Q: The target is a Deinococcus HigB family toxin from a type II toxin-antitoxin system.

Its sequence is: MTRSHRRARVIARPKLNEFKEKYPEAADALDNWEDTVTSLSFSTFQELHAQINTVDLVNGVHLVFNIMGNRYRLITGVYWGHPAIYLKEFFTHKEYDQWSAEQRTDRAKKAAKGTKKGGK

The starting antibody Fv, numbered sequentially along each chain (heavy, HC; light, LC), is: VH: DVQLVESGGGLVQPGGSRKLSCAASGFTFSKRGMHWVRQAPEKGLEWVAYITRSDGKAYYADTVKGRFTISRDNPKNTLFLQMTSLRSEDTAMYYCARTFLDGLFSPYGMDVWGAGTTVTVSS VL: DIQLTQSPASLAVSLGQRVTISCRASESVTEAGVKLLQWYQQKPGQPPKLLIYAASNLASGVPARFSGSGSGTDFSLNIHPVEEDDIAMYFCQQFYKLPYTFGGGTKLEIK

A model of the two together, with the target as the first chain:
């Protein structure tokens, strides 16, 4: 198979630097992560997962990477076209569990509001 | 062969300065974080400094902060430790060491160490 | 700073015996099952050598008679059977948070 797909871009470096300052112990791991993903070509989640088997696709819109095993979660957005990975959040496992629970609650509130609006 | 070779040690007066070098070979130097660790005569190991692989972010033990500067020249595969305001308690064997990387994103300690270079601070 | 306390400070054993070296951290170095505790061997006149990483994983080329265990604040290095080549200092090291710290060391001698 040819490598005709463009390599991934990470957007943006200032955000990555913020994450490295937040958790200095993860700085090398995050740099290794950036080097790894920017060396890859992919256009689907299946192609990405074949190359990094610990990545998850959450709610169809977020790529979530494990950094230093289960210790940290790197939350990103993805645009499949070129592809581009957008840095969003960097959490400990505990912080991620809390953030994930808040996302479920917000979705439940929106669904309930939509159901009420569509009632009758 | 993966190898780290320190140089630049020697005898120095209190208050003096000294720059240590660590030459790396056998691996892609620019892809690994690096450390300096010291060991006073007949004592244990003390972590001194750490520098990240690419952006040169540096971290120091409180015992050396403000006096020592870790730096790297990735094109030349060389790590440095600039020491100033040296004290007798800085007398030690100084090792450079490479961050151990297990898999893609999991650094755990230090897998390759140099043989060390001795700094002796004495009047 | 995370202090690491090793015990014993020294010991002498006969060839073939079992040695257990303890490392206790002043606060947990384990998070979400990730154990940021390493063991190093330093033979006389040599630099340290990585033996065990992440509490229990053998570094490359390390013989299976070395093993590590533990979690949280309490960790152990086990050597069985002890061989003459094992005469060395042994250090634990945490890689959980900066500044990284080492234990005080344990000297192993053969009777």
């Amino acid at each position: 198979m040819t490598r005709s797909h463009r390599r991934a871009r990470v957007i943006a470096r200032p955000k990555l630097n913020e994450f490295k300052e937040k958790y200095p112990e993860a700085a090398d791991a995050l740099d290794n992560w950036e080097d790894t993903v920017t060396s890859l070509s992919f256009s689907t989640f299946q192609e990405l997962h074949a190359q990094i088997n610990t990545v998850d696709l959450v709610n169809g819109v977020h790529l979530v990477f494990n950094i230093m095993g289960n210790r940290y979660r790197l939350i990103t957005g993805v645009y499949w076209g070129h592809p581009a990975i957008y840095l969003k959040e960097f959490f400990t496992h505990k912080e991620y569990d809390q953030w994930s629970a808040e996302q479920r609650t917000d979705r439940a509130k929106k669904a309930a509001k939509g159901t009420k609006k569509g009632g009758k | 062969d993966v190898q780290l070779v320190e140089s630049g040690g020697g005898l120095v007066q209190p208050g003096g300065s000294r720059k240590l070098s660590c030459a790396a070979s056998g691996f892609t130097f620019s892809k690994r974080g690096m450390h300096w660790v010291r060991q006073a005569p007949e004592k244990g190991l003390e972590w001194v400094a750490y520098i990240t692989r690419s952006d040169g972010k540096a971290y120091y033990a409180d015992t050396v902060k403000g006096r020592f500067t870790i730096s790297r020249d990735n094109p030349k595969n060389t790590l440095f430790l600039q020491m100033t305001s040296l004290r007798s308690e800085d007398t030690a064997m100084y090792y450079c060491a490479r961050t151990f990387l297990d898999g893609l994103f999991s650094p755990y300690g230090m897998d390759v160490w140099g043989a060390g270079t001795t700094v002796t601070v004495s009047s | 700073d995370i202090q690491l306390t090793q015990s014993p400070a020294s010991l002498a054993v006969s060839l073939g015996q079992r040695v257990t070296i303890s490392c206790r951290a002043s606060e947990s170095v384990t998070e979400a099952g990730v154990k940021l505790l390493q063991w190093y061997q330093q033979k006389p006149g040599q630099p340290p050598k990585l033996l065990i990483y992440a509490a229990s994983n053998l570094a490359s080329g390390v013989p299976a008679r070395f093993s590590g265990s533990g979690s949280g604040t309490d960790f152990s290095l086990n050597i069985h059977p002890v061989e003459e080549d094992d005469i060395a200092m042994y250090f634990c090291q945490q890689f959980y948070k900066l500044p990284y710290t080492f234990g005080g060391g344990t000297k192993l001698e053969i009777k």

A: All structures and effects here come from prediction, and none is measured.

Q: What does LC Y100F do? This tyrosine rests against the target's E25.

A: The calculation shows essentially no change. Phenylalanine keeps that contact, suggesting the hydroxyl is dispensable. The starting design remains the reference.

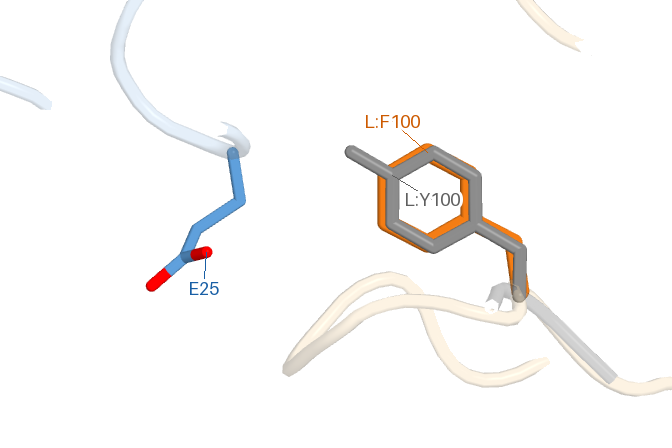
LC Y100F beside target E25, with the old side chain gray, the new one orange and target residues blue. Dashes in these pictures mark polar contacts in a single prediction; some don't hold up in repeat predictions, and the text doesn't count them.

Q: What about HC T99Y, where threonine only grazes target D28?

A: It comes out about level. Tyrosine lies against D28, but HC P107 loses contact with target M68 and LC L98 loses a hydrogen bond to target E25, so gains and losses may cancel.

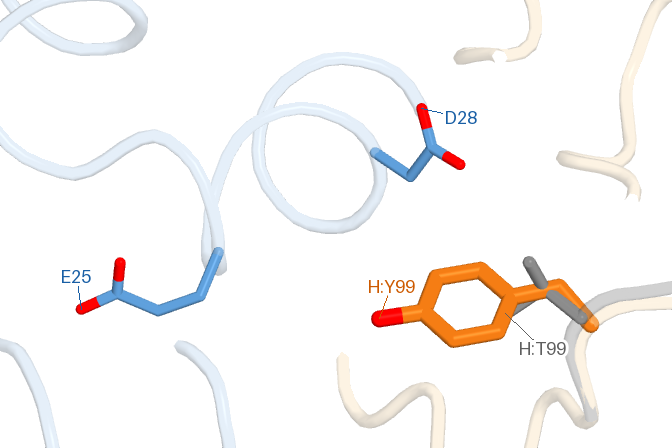
HC T99Y with target E25 and D28.

Q: And LC Y100E, replacing the ring that meets target E25?

A: It is computed to be unfavorable. The model gives no reliable pose, so its contacts are unknown. A carboxylate beside E25 would plausibly be repelled, whereas both aromatic residues are tolerated.

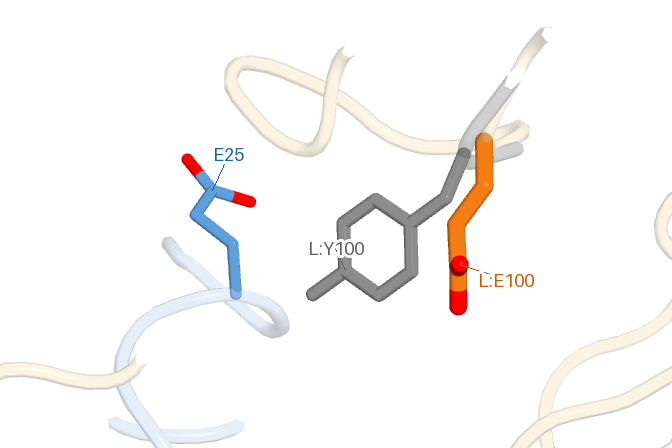
LC Y100E near target E25.

Q: HC S54 makes only faint contact with target D31. How does HC S54N fare?

A: The prediction hardly moves. Asparagine stays just as marginal to D31, and serine is retained.

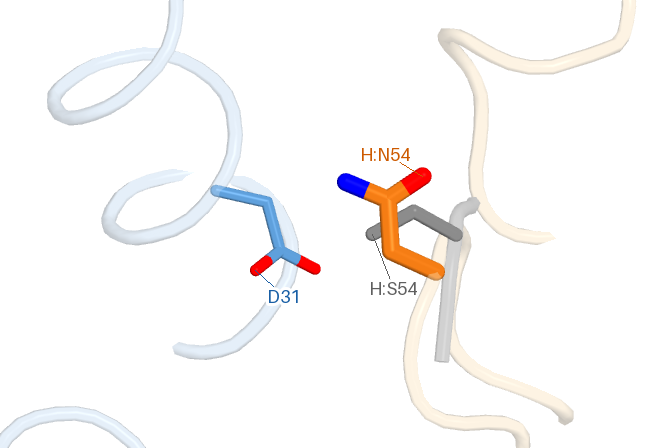
HC S54N near target D31.

Q: LC A32, in CDR-L1, sits against target N70 and H93. What happens with LC A32G?

A: It comes out ahead in the prediction and becomes the reference. Glycine only brushes those residues, while neighboring LC E31 trades its salt bridge with target R71 for a hydrogen bond to the H93 backbone. HC S54 also gains a hydrogen bond to target D31. Removing the methyl group may let the loop settle differently against the toxin.

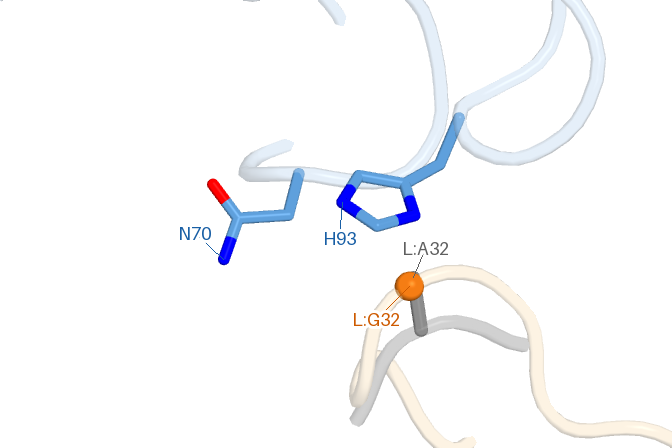
LC A32G with target N70 and H93.

Q: What of HC T52R? The threonine scarcely reaches target A27 and D28.

A: The calculation disfavors it. Arginine contacts target K20 and A27 and forms a salt bridge with E21, but HC G33 and HC R53 lose their backbone hydrogen bonds to D28. The long side chain probably disturbs an arrangement worth more than the new charge pair.

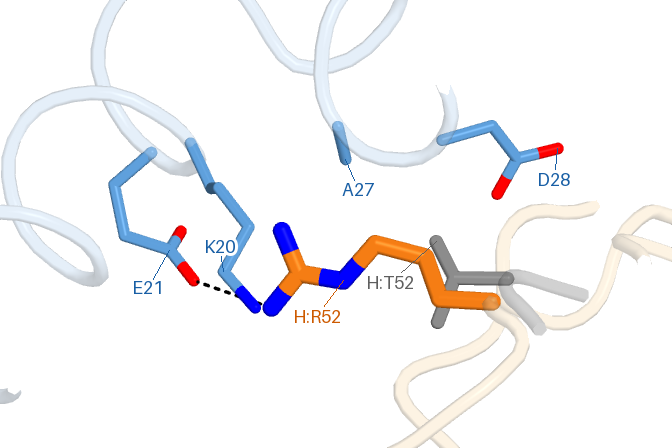
HC T52R among target K20, E21, A27 and D28.

Q: LC L36 leans on target R71. Does LC L36F change anything?

A: The computed result is much the same, so leucine stays. Phenylalanine reaches target M68 as well as R71, but LC E31 loses its hydrogen bonds to the backbone of target H93 and K94, perhaps offsetting the gain.

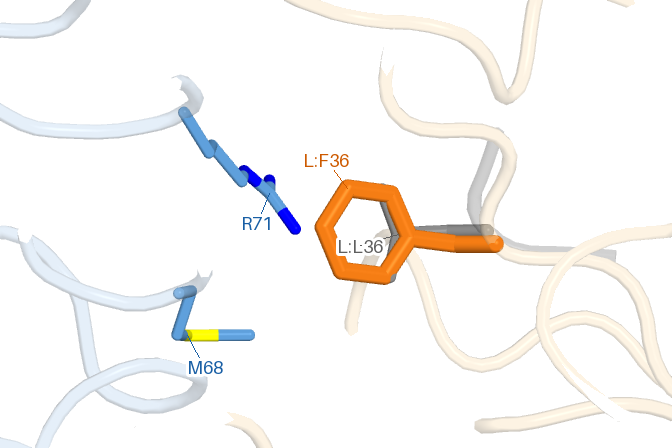
LC L36F with target M68 and R71.

Q: The reference has LC G32 lightly touching target N70 and H93. How does LC G32S compare?

A: It comes out behind in the prediction. Serine presses on both residues, as alanine did, and the salt bridge from HC D55 to target K20 disappears. Even a small side chain may hinder the loop's fit.

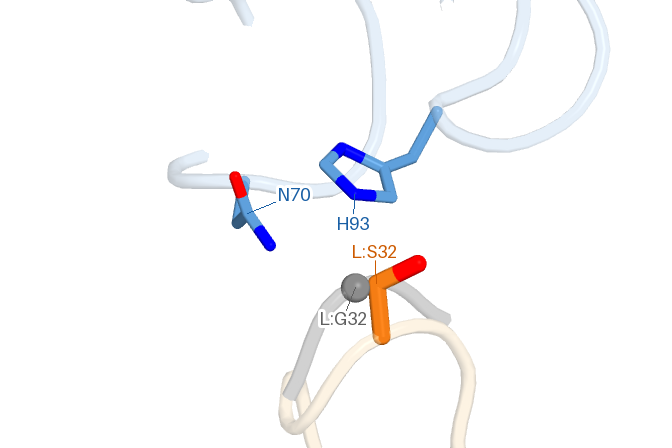
LC G32S with target N70 and H93.

Q: And LC G32H, at that same glycine beside target N70 and H93?

A: This mutation is computed to be unfavorable. Histidine contacts both and hydrogen bonds to H93, but LC E31 loses its hold on target H93 and K94. Glycine leads all three alternatives, which suggests that space or backbone flexibility matters most here.

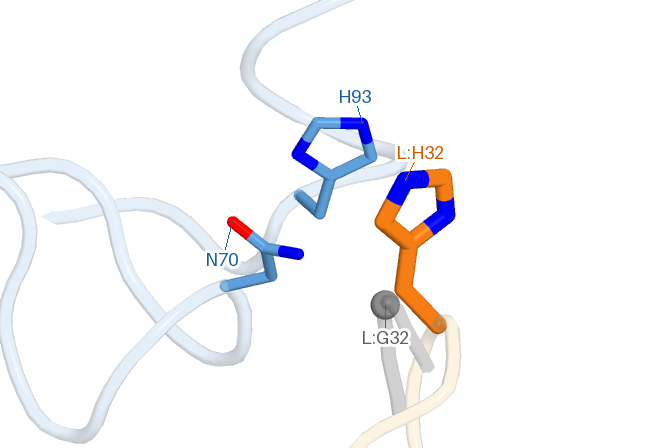
LC G32H with target N70 and H93.

Q: HC S106, in CDR-H3, skims target M68 and G69. What does HC S106V do?

A: It is strongly disfavored by the calculation. Valine rests on M68, and the contacts do not explain so large a drop. A branched, nonpolar side chain may suit this part of the loop poorly.

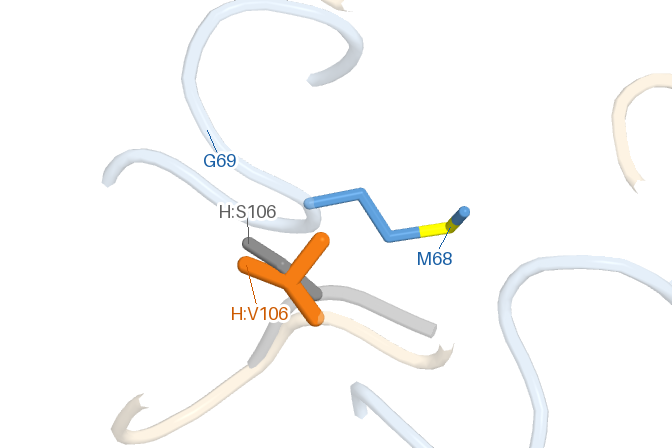
HC S106V near target M68 and G69.

Q: Next door, HC P107 lies against target A29 and M68. What about HC P107V?

A: The calculation favors it, and it joins LC A32G in the reference. Valine keeps both contacts and adds target D28. HC T99 gains a hydrogen bond to D28, although HC R53 loses its bonds to target D28 and N32. Valine may preserve the nonpolar contact while freeing the backbone from proline's constraint.

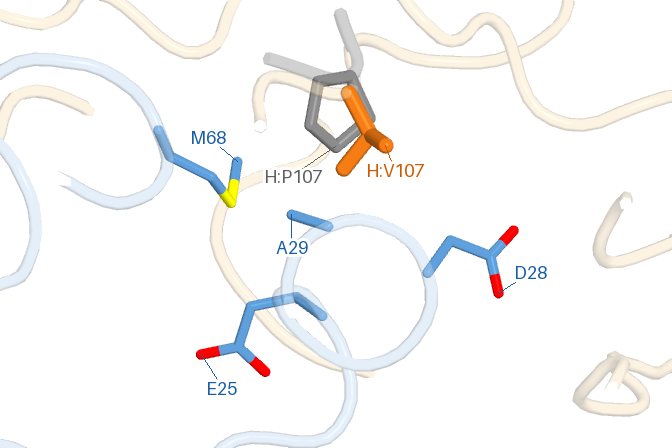
HC P107V with target E25, D28, A29 and M68.

Q: LC Y96 lies along target R71 and makes a backbone hydrogen bond with it. How does LC Y96F fare?

A: It is computed to be roughly neutral and is not carried forward. Phenylalanine preserves both interactions, which apparently need no hydroxyl.

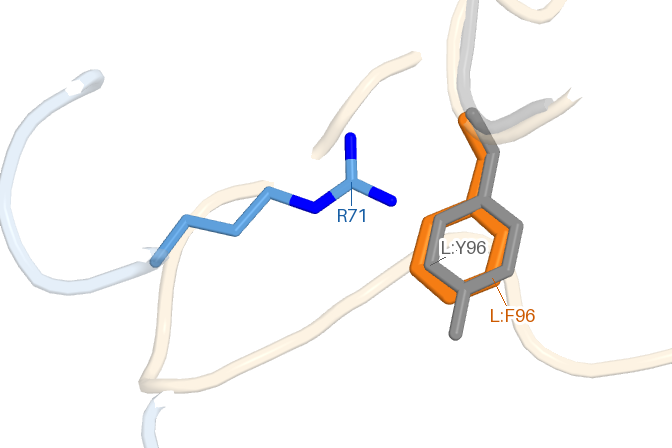
LC Y96F beside target R71.

Q: HC G33 hydrogen bonds to target D28 through its backbone. What happens with HC G33R?

A: It comes out far behind in the prediction. Arginine forms a salt bridge with D28 and a hydrogen bond to the backbone of target P24. However, the glycine's bond is gone, as are those from HC Y50 to D28 and from HC D55 to target K20. As with HC T52R, bulk near D28 seems to disrupt the existing network.

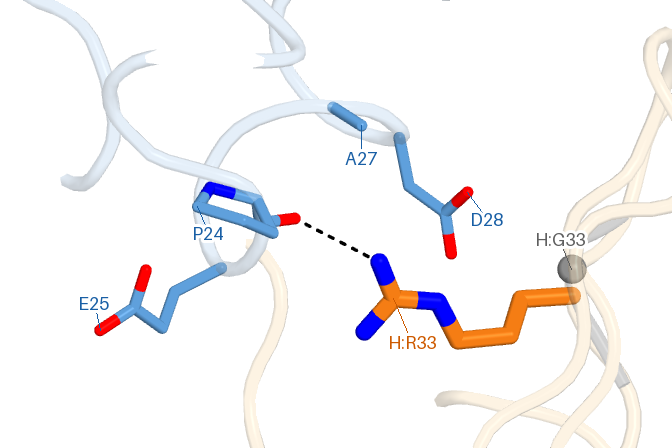
HC G33R among target P24, E25, A27 and D28.

Q: LC L98 contacts target P24. What is the effect of LC L98I?

A: The calculation finds little difference, and leucine is kept. Isoleucine covers P24 too, with a backbone hydrogen bond to target E25, so either hydrophobic shape appears to fit.

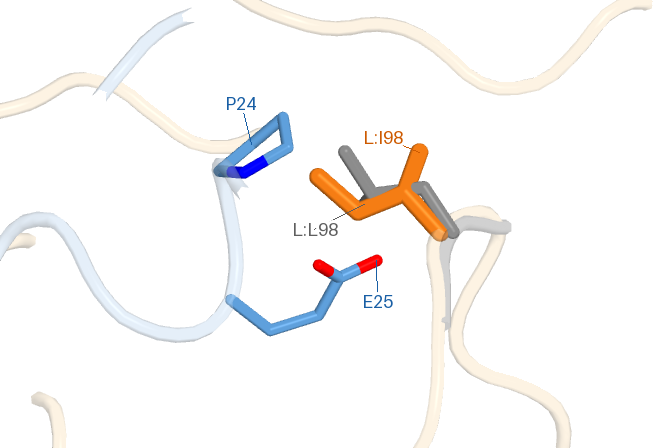
LC L98I with target P24 and E25.

Q: HC F105 nestles against target N32, W33, T36, I52 and I67, and its backbone hydrogen bonds to that of M68. What does HC F105S do?

A: It is computed to be favorable and becomes the reference. Serine contacts only N32, with a backbone hydrogen bond. HC R53 regains its bonds to target D28 and N32, while HC T99 lets go of D28. Despite its many contacts, the ring may have kept the surrounding loops from their preferred polar interactions.

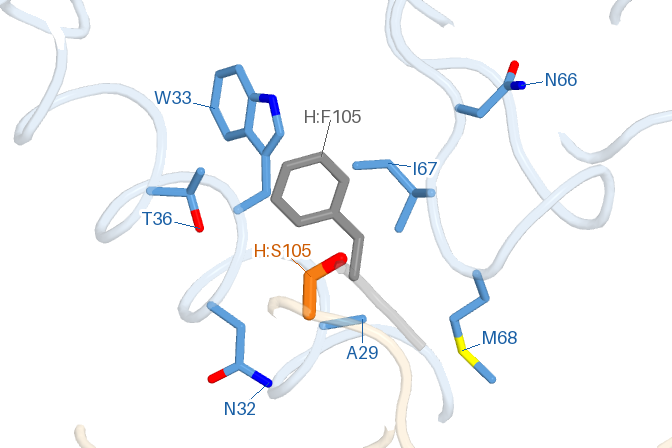
HC F105S with target A29, N32, W33, T36, N66, I67 and M68.

Q: Which design is best overall?

A: The one carrying LC A32G + HC P107V + HC F105S comes out far ahead of the start, with a confidently predicted interface.

Its sequence is: VH: DVQLVESGGGLVQPGGSRKLSCAASGFTFSKRGMHWVRQAPEKGLEWVAYITRSDGKAYYADTVKGRFTISRDNPKNTLFLQMTSLRSEDTAMYYCARTFLDGLSSVYGMDVWGAGTTVTVSS VL: DIQLTQSPASLAVSLGQRVTISCRASESVTEGGVKLLQWYQQKPGQPPKLLIYAASNLASGVPARFSGSGSGTDFSLNIHPVEEDDIAMYFCQQFYKLPYTFGGGTKLEIK

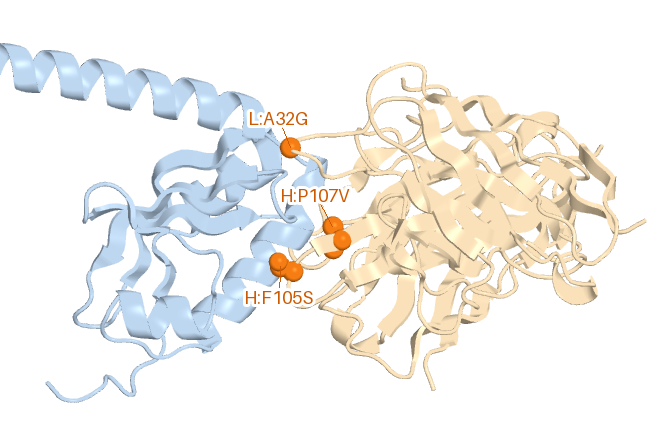
The final complex, with the target pale blue, the binder pale orange and side chains that differ from the start as orange spheres.

Q: What does this target want from a binder?

A: The predictions favor an intact polar network on the target's helical face. HC G33, Y50 and R53 hydrogen bond to target D28, while HC R53, D55 and K57 pair with target D35, K20 and E21, respectively.

In CDR-H3, they favor serine at HC 105 beside target N32, serine at HC 106, and valine at HC 107 against target M68. Glycine is preferred at LC 32, with LC E31 reaching the backbone of target H93 and K94. Either tyrosine or phenylalanine serves at LC 96 against target R71 and at LC 100 against target E25, and leucine or isoleucine serves at LC 98.

The calculation argues against arginine at HC 33 or 52, valine at HC 106, glutamate at LC 100 and every side chain tried at LC 32. Room for the existing hydrogen bonds appears to matter more than extra contact.